# Side-chain replacements in a minibinder against a DUF1697 protein

The surface this binder covers is made largely of loops, flanked by short stretches of helix and strand. It belongs to a DUF1697 domain-containing protein from Rhodobacterales and offers a mixture of basic side chains, nonpolar patches and exposed backbone. The binder is a helical miniprotein of 72 residues. All structures and effects described here come from comparing computer predictions, and none is measured.

Target sequence: MRWVVLLRAVNVGGTGKLPMTALRDALAQGGAENVATYIQSGNILMDIEKGEPREVEGFVMSLVETQFGFRPGVMAFRPEDIDAALSGVPWPDVPEPKHVHLMFFTATPAEDALSVLEPQCTQDEVLVMGRHCLYAHTPEGLGKSKLNGRIEKAVGCAVTARNLNSVRKIRDLV

Starting binder: MIEELKKEFLELKNSDDLEDDIKFEFAKNLLKEYKKALKKKKKKGKATDEDLFFYEKMYIFYLEQKEKYRKQ

Predicted complex (target, then binder):
């Protein structure tokens, strides 16, 4: 089965050092096939005979801990889950697709997440709650937004975020 | 190892989906990994002129990303 696996917070801020060449080799030695990565953010594509996302997540997390010495957040998706997330994007044609973020939940989001976050938005910023992720459009960029750093607290769980351009490129590598 | 790092660098260089600070951090990390791989290849007497030239290309790109990051 083909899997898309997203790691949280690797190779940034001086923590979670994870060379992608070494990661690909380790995954292949652990039984994954057709292993690819995109950029250094921990975007993994691989074939492995596991039926559930949690099994894939456990496999990757254990491998990274054992061989690289830290435990990243890990989310595993079927390609159809990525397709569903992309189809749900409310603003597919914005001028700067890198300023649209898909923020994938690790657990069920808090019911009041939007009520907490929407007062933090400018007039031009928009949030839409999707089935598997929160969609955020921050036309000036997420790093300049008051939303930055507040999403996880409002949602009540860890979030793995990727921008629309990145998710599209990841899907193209499936 | 060194050929895979070249591919990763070209992927990063050609990307248009990264914020400048992230692109700078990834460029710095790749340069560090390439330097390690190049040193090992030199010790074995197998480093080519192309390998050395590619290090210079990576270093120039790193400096370009550093400048973009500092202008933010």
């Amino acid at each position: 089965m083909r899997w898309v696996v997203l790691l949280r917070a690797v190779n940034v801020g001086g923590t979670g050092k994870l060379p992608m060449t070494a990661l690909r080799d380790a995954l292949a030695q652990g039984g994954a096939e057709n292993v690819a990565t995109y950029i250094q953010s921990g975007n993994i594509l691989m074939d492995i005979e596991k039926g559930e996302p949690r099994e894939v997540e456990g496999f990757v997390m254990s491998l990274v801990e054992t061989q690289f010495g830290f435990r990243p957040g890990v989310m595993a998706f079927r390609p159809e889950d990525i397709d569903a997330a992309l189809s749900g994007v409310p603003w597919p044609d914005v001028p700067e697709p890198k300023h649209v973020h898909l923020m994938f939940f690790t657990a069920t989001p808090a019911e009041d997440a939007l009520s907490v976050l929407e007062p933090q938005c400018t007039q031009d910023e928009v949030l839409v709650m999707g089935r598997h992720c929160l969609y955020a459009h921050t036309p000036e960029g997420l790093g300049k937004s008051k939303l930055n750093g507040r999403i996880e607290k409002a949602v009540g769980c860890a979030v793995t975020a990727r921008n629309l351009n990145s998710v599209r490129k990841i899907r193209d590598l499936v | 190892m060194i050929e895979e790092l070249k591919k990763e660098f070209l992927e990063l260089k050609n990307s248009d989906d990264l914020e400048d600070d992230i692109k700078f951090e990834f460029a710095k990390n790749l340069l560090k990994e390439y330097k390690k791989a190049l040193k090992k290849k030199k010790k074995k007497g197998k480093a080519t002129d192309e390998d050395l030239f590619f290090y210079e290309k990576m270093y120039i790109f790193y400096l370009e990303q550093k400048e973009k990051y500092r202008k933010q």

Each variant is made from the best design so far, called the parent, and compared with it. Target residues are always labelled as such; all others belong to the binder.

## p.Glu11Val, p.Ser15Leu and p.Asp17Asn

Glu11, in helix 1, lies against target Tyr38 and Ile39 and hydrogen-bonds to the latter's backbone. In the following loop, Ser15 only grazes the target, while Asp17 bonds to target Tyr38, Asn163 and Ser166 and pairs with target Lys169.

Predicted affinity falls sharply, and no reliable binding mode emerges. Removing two well-connected carboxylates may be responsible, though the replacements cannot be separated.

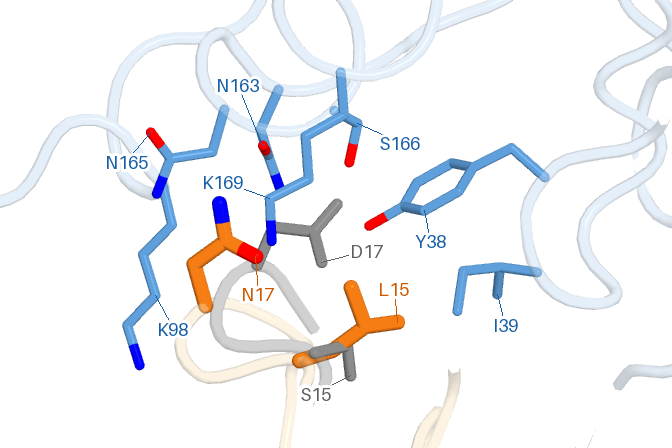
Replacements p.Asp17Asn and p.Ser15Leu, overlaid on the parent's pose near target Tyr38, Asn163 and Lys169, with old side chains gray, new ones orange and target residues blue. These views use one predicted model apiece and draw its polar contacts as dashes; the text counts only contacts that most of the models share.

## p.Glu4Arg and p.Glu25Asp

Glu4, in helix 1, touches target Thr21 and forms a salt bridge with target Arg24, close to the like-charged target Asp25. Glu25, in helix 2, hydrogen-bonds to the backbone of target Gly13.

The pair is computed to be strongly unfavorable, leaving the binder's placement uncertain. Arginine could repel target Arg24, and the shorter aspartate may not reach its backbone partner.

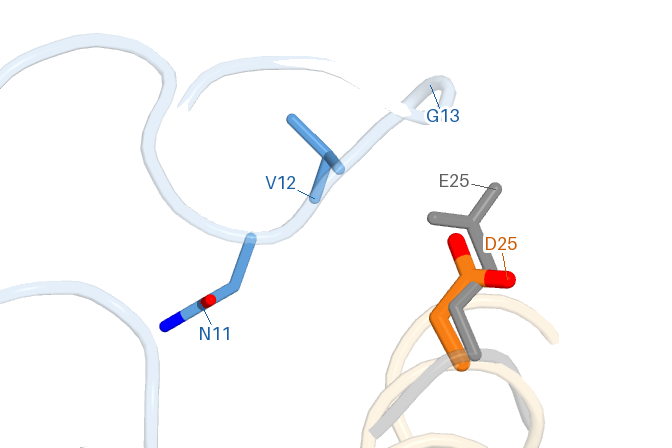
Replacement p.Glu25Asp, overlaid on the parent's pose beside target Asn11, Val12 and Gly13.

## p.Glu8Asp

Glu8, in helix 1, hydrogen-bonds to the side chain and backbone of target Thr21 and pairs with target Arg24.

The modelled interface improves greatly, and this variant becomes the parent. Asp8 keeps the salt bridge without the hydrogen bonds, while Leu5 gains contact with target Thr21. A shorter side chain with the same charge may let the helix sit more comfortably.

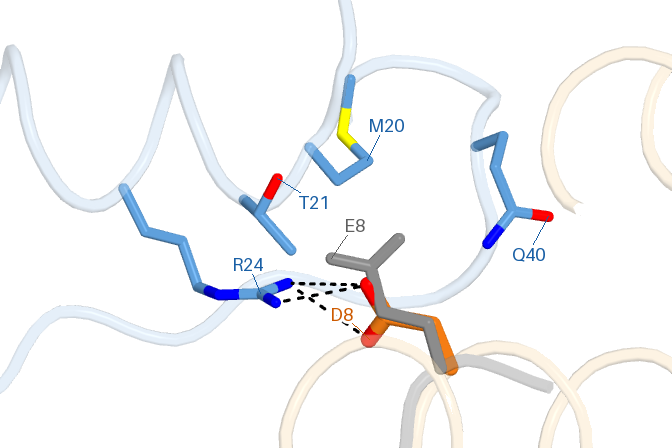
Replacement p.Glu8Asp with target Met20, Thr21, Arg24 and Gln40.

## p.Glu19Asp, p.Glu33Met and p.Gln72Asn

Glu33, in helix 2, rests on target Pro19. Neither the loop residue Glu19 nor the terminal Gln72 has a lasting partner in this parent.

Together the replacements bring a large fall in predicted affinity. Met33 reaches target Lys17 as well as Pro19, but Asp19 and Asn72 only brush the surface. Met1 and Leu5 leave target Thr21, and Phe26 leaves target Ile39, losses that may outweigh the gains.

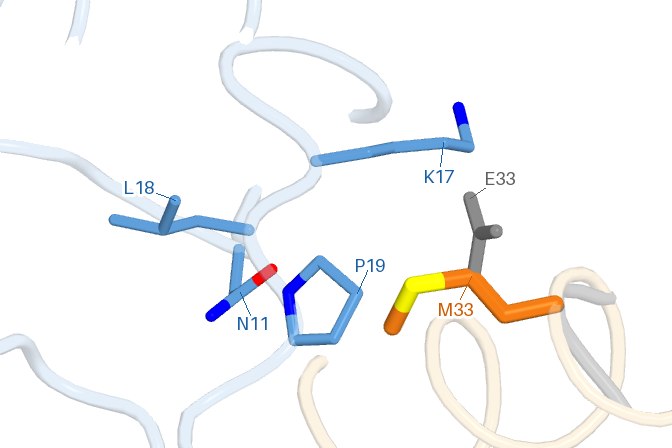
Replacement p.Glu33Met near target Lys17, Leu18 and Pro19, with the parent overlaid on the new pose.

## p.Glu4Tyr, p.Asp21Phe and p.Glu33Met

Glu4 still lies between the attraction of target Arg24 and the repulsion of target Asp25. Asp21, in helix 2, makes no stable contact, and Glu33 touches target Pro19.

Predicted affinity rises, and all three replacements are carried forward. Tyr4 covers target Thr21 and Ala22 and hydrogen-bonds to target Asp25. Phe21 meets target Gly143, and Met33 spans target Lys17 and Pro19. Met1 and Leu5 shift onto that proline, while Asp8 loses its salt bridge. Trading acids for packing surface plausibly helps, although no single replacement can take the credit.

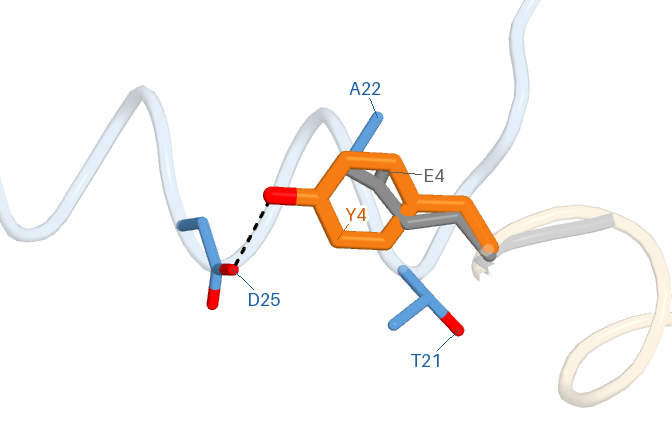
Replacement p.Glu4Tyr near target Thr21, Ala22 and Asp25, with the parent overlaid on the new pose.

## p.Asp17Lys, p.Glu19Thr and p.Phe21Tyr

Asp17 hydrogen-bonds to target Tyr38 and, through its backbone, to target Asn163. Glu19 now nestles by target Lys98, bonding to target His99 and the backbone of target Leu142 and Gly143. Phe21 touches that same glycine.

The modelled interface deteriorates severely, with no dependable arrangement of the chains. The loop loses two acids and gains a positive charge near target lysines, a likely mismatch.

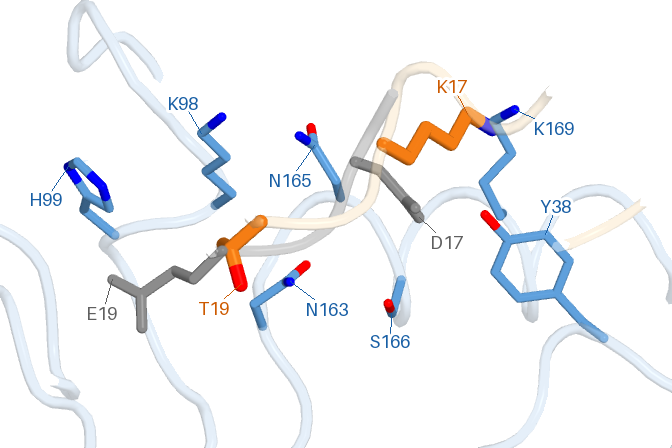
Replacements p.Glu19Thr and p.Asp17Lys, overlaid on the parent's pose near target Tyr38, Lys98, His99 and Lys169.

## p.Asp8Asn

In the current parent, Asp8 hydrogen-bonds to the backbone of target Met20 and Thr21 and to the threonine's side chain. It also touches target Gln40.

This small change is computed to be highly unfavorable, and the binder has no well-defined position. Asparagine keeps the size but removes the charge and turns an acceptor into a donor. The backbone NH groups at the start of this target helix probably prefer a carboxylate.

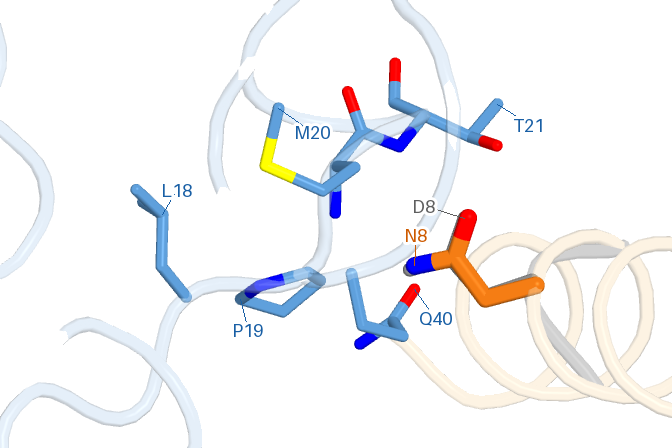
Replacement p.Asp8Asn, overlaid on the parent's pose beside target Pro19, Met20, Thr21 and Gln40.

## p.Asn29Gln and p.Met33His

Along helix 2, Asn29 hydrogen-bonds to the backbone of target Asn11 and Gly14, while Met33 lies over target Lys17 and Pro19.

Predicted affinity falls steeply, and the docking is unresolved. Glutamine may overshoot its backbone partners, or the more polar, rigid histidine may fit less well than methionine.

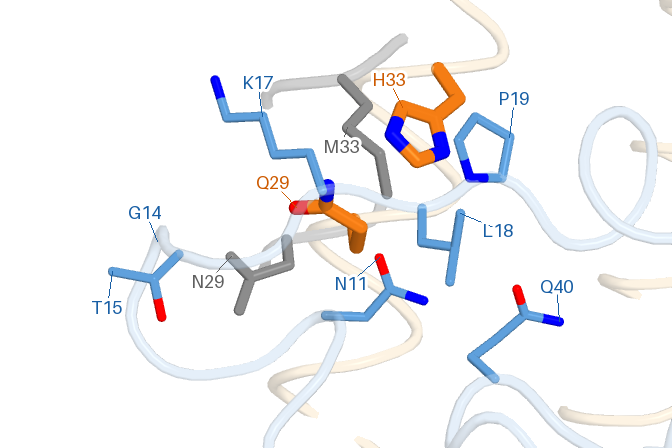
Replacements p.Asn29Gln and p.Met33His with target Asn11, Gly14, Lys17 and Pro19.

## p.Glu19Tyr

Glu19 sits among target Lys98, His99, Gly141 and Leu142, making hydrogen bonds to both side-chain and backbone atoms.

With tyrosine here, the modelled interface deteriorates drastically and no trustworthy complex is predicted. A bulky neutral ring probably cannot reproduce the bonds of a long, flexible acid. The earlier variants containing aspartate or threonine here fit that reading, though both carried other replacements.

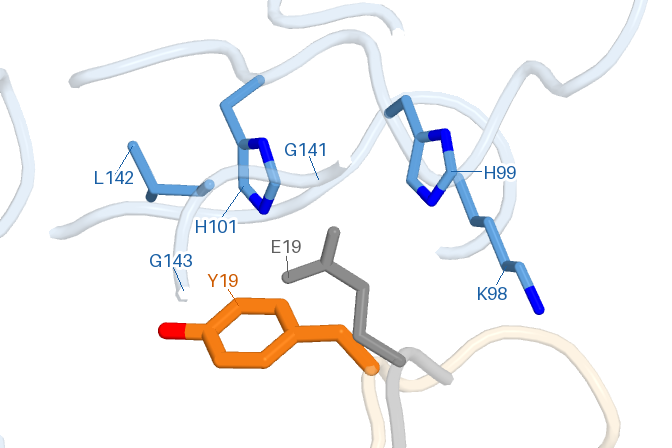
Replacement p.Glu19Tyr with target Lys98, His99, Leu142 and Gly143.

## p.Glu25Ile and p.Tyr69Phe

Glu25 hydrogen-bonds to the backbone of target Gly13. Tyr69, in helix 3, has no consistent contact with the target.

The combination is computed to be favorable and becomes the new parent. Ile25 settles against target Val12, which Phe26 and Asn29 release. Asn29 switches its bond from the backbone to the side chain of target Asn11, and Met33 adds target Leu18. Nonpolar packing at position 25 is a plausible cause, but Phe69, still without a partner, could act through the binder's fold.

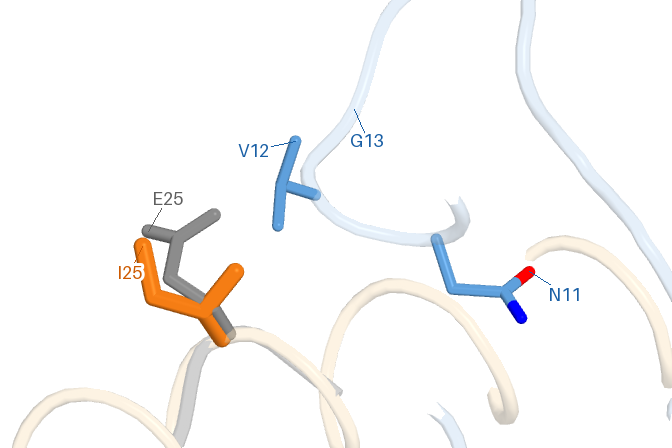
Replacement p.Glu25Ile with target Asn11, Val12 and Gly13.

## p.Glu11Gln

Glu11 still lies along target Tyr38 and Ile39, bonding to the isoleucine's backbone.

Predicted affinity falls, so glutamate stays. Gln11 makes the same contacts, while Met33 loses target Leu18 and Asp8 gains target Pro19. These shifts do not clearly explain the result; a neutral amide may simply be a weaker hydrogen-bond acceptor than a carboxylate.

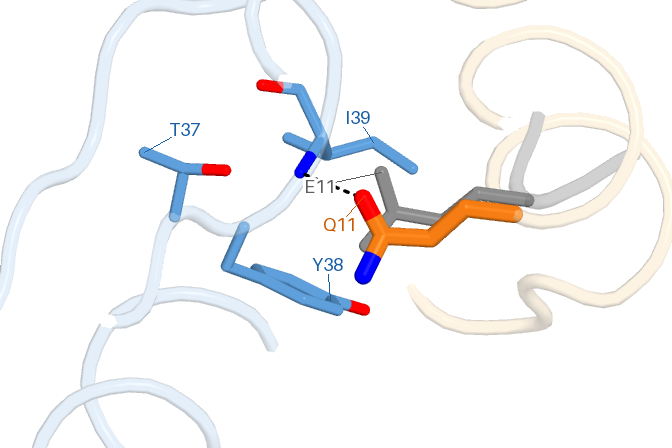
Replacement p.Glu11Gln with target Thr37, Tyr38 and Ile39.

## p.Glu11Lys, p.Phe21Tyr and p.Phe26Lys

Glu11 holds the backbone of target Ile39, and Phe21 now only skims target Gly143. Phe26, in helix 2, fits against target Asn11, Gln40 and Ser41.

The set is computed to be very unfavorable, and the binder finds no convincing position. Lysine cannot accept the hydrogen bond at position 11, and at position 26 it would put a charge where a ring was packed. Either could account for the loss.

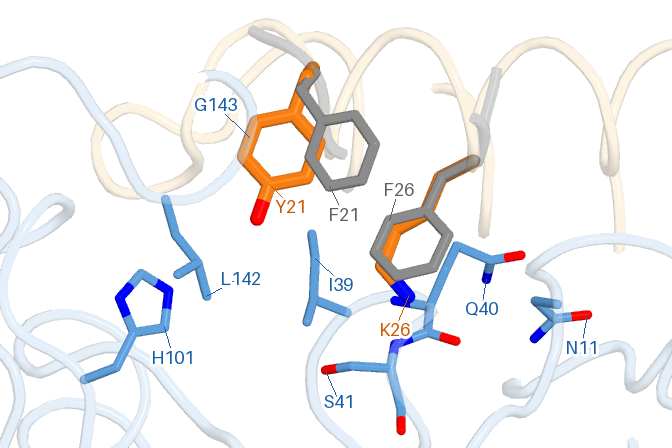
Replacements p.Phe26Lys and p.Phe21Tyr, overlaid on the parent's pose near target Asn11, Gln40, Ser41 and Gly143.

## p.Lys7Thr and p.Leu30Ser

Lys7, in helix 1, leans on target Thr21, close to the like charge of target Arg24. Leu30, in helix 2, rests against target Gln40.

A large fall in predicted affinity follows. Ser30 hydrogen-bonds to target Gln40, but Thr7 scarcely reaches the surface. Despite some new contacts elsewhere, Leu12 loses target Ile39 and Met33 loses target Leu18. The packing of the longer side chains seems worth more than an added bond and reduced repulsion.

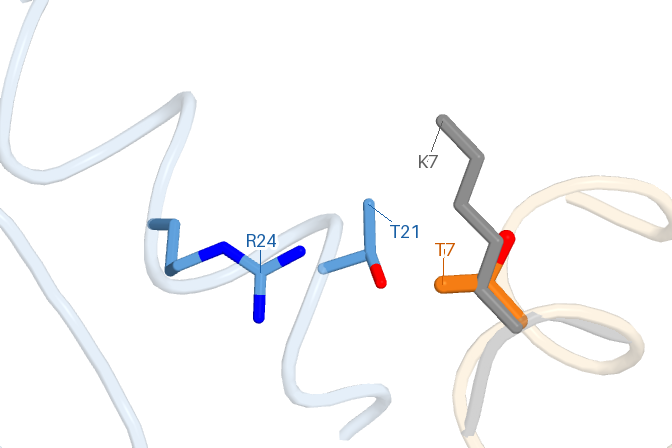
Replacement p.Lys7Thr with target Thr21 and Arg24.

## p.Lys7Phe, p.Glu11Lys and p.Phe26Ile

Lys7 touches target Thr21, Glu11 bonds to target Ile39, and Phe26 covers target Asn11, Gln40 and Ser41.

The modelled interface deteriorates badly, leaving no credible structure for the complex. Charge reversal at position 11 is again a suspect, so this variant says little about phenylalanine at 7 or isoleucine at 26 alone.

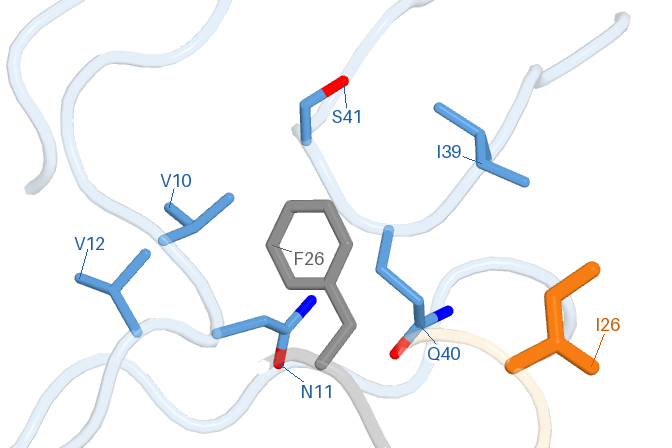
Replacement p.Phe26Ile, overlaid on the parent's pose near target Asn11, Ile39, Gln40 and Ser41.

## p.Tyr4Phe, p.Glu11Arg and p.Gln72Arg

Tyr4 lies over target Thr21 and Ala22 and bonds to target Asp25. Glu11 adjoins target Tyr38 and Ile39, while Gln72 just brushes target Lys144.

Predicted affinity falls far below the parent's, and the binder cannot be placed with confidence. Phenylalanine lacks the hydroxyl that bonds to target Asp25, arginine reverses the charge at 11, and Arg72 could repel target Lys144. Any of these may contribute.

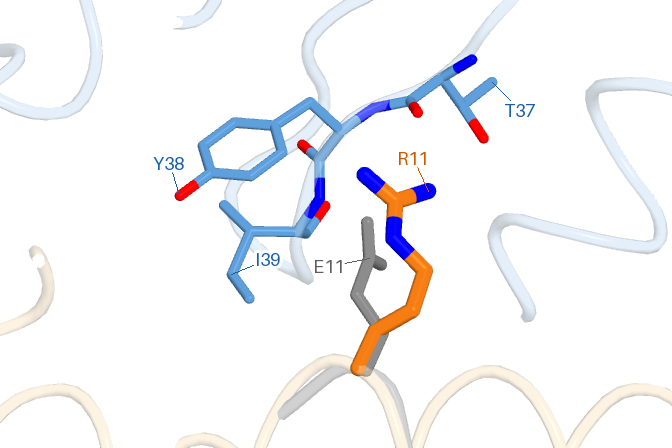
Replacement p.Glu11Arg, overlaid on the parent's pose beside target Thr37, Tyr38 and Ile39.

## p.Met33Glu

Met33 spans target Lys17, Leu18 and Pro19; this replacement restores the starting residue.

The reversion is computed to be strongly unfavorable. Glu33 reaches only the proline. Asp8 regains its salt bridge with target Arg24, but Tyr4 loses target Thr21 and Ala22, and Met1 loses target Pro19. This isolated change supports methionine in the present parent, probably because its flexible nonpolar chain covers the patch better.

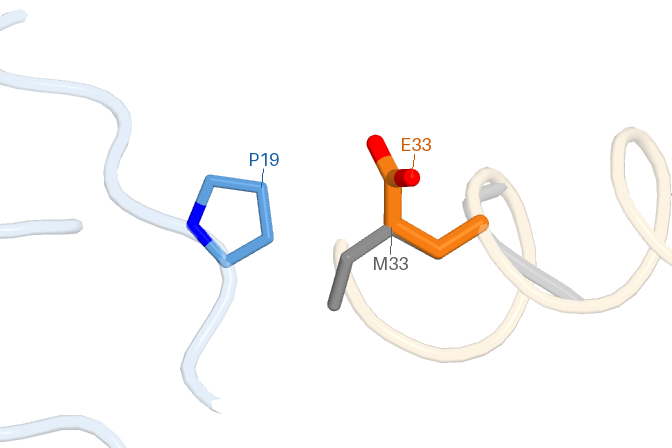
Replacement p.Met33Glu beside target Pro19, with the parent overlaid on the new pose.

## p.Asp8Leu, p.Ser15Ile and p.Phe26Asn

Asp8 hydrogen-bonds to target Met20, Thr21 and Gln40. Ser15 makes glancing contact with target Tyr38 and Ile39, and Phe26 sits on target Asn11, Gln40 and Ser41.

The modelled interface deteriorates sharply, and the binding mode is uncertain. Leucine cannot make the aspartate's hydrogen bonds, and asparagine offers much less surface than phenylalanine, so both are plausible causes.

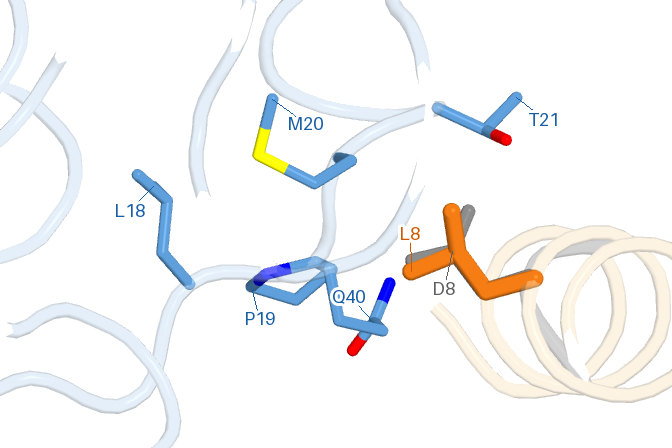
Replacement p.Asp8Leu, overlaid on the parent's pose near target Met20, Thr21 and Gln40.

## The resulting design

The best design overall carries p.Glu4Tyr, p.Glu8Asp, p.Asp21Phe, p.Glu25Ile, p.Glu33Met and p.Tyr69Phe. Its predicted affinity is far above that of the starting binder, and its interface is modelled with confidence.

Final binder: MIEYLKKDFLELKNSDDLEDFIKFIFAKNLLKMYKKALKKKKKKGKATDEDLFFYEKMYIFYLEQKEKFRKQ

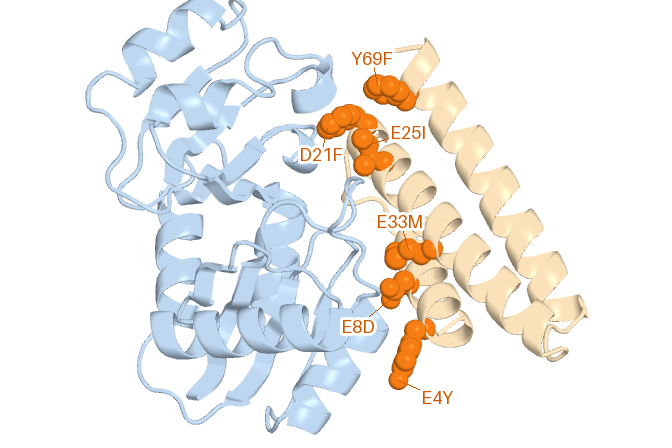
The whole final complex, with the target pale blue, the binder pale orange and side chains that differ from the start shown as orange spheres.

## What this target wants from a binder

The predictions favor carboxylates facing exposed target backbone: a short Asp8 at target Met20 and Thr21, Glu11 at target Ile39, and Glu19 at target Leu142 and Gly143. They also favor flexible, nonpolar Met33 across target Lys17, Leu18 and Pro19. Single replacements support each of these choices.

Evidence from combined replacements is less direct. It favors a hydrogen-bonding aromatic, Tyr4, by target Asp25 and nonpolar Ile25 on target Val12. It also supports keeping Asp17 at target Tyr38, Asn29 at target Asn11, and the packing of Lys7, Phe26 and Leu30.

The predictions argue against neutralizing the acids at 8, 11 and 19, even with an amide of similar size at 8 or 11, and against an acid at 33. Positive charges at 11 or 17, and smaller or polar residues in place of Phe26 and Leu30, also look best avoided, though these appear only alongside other replacements.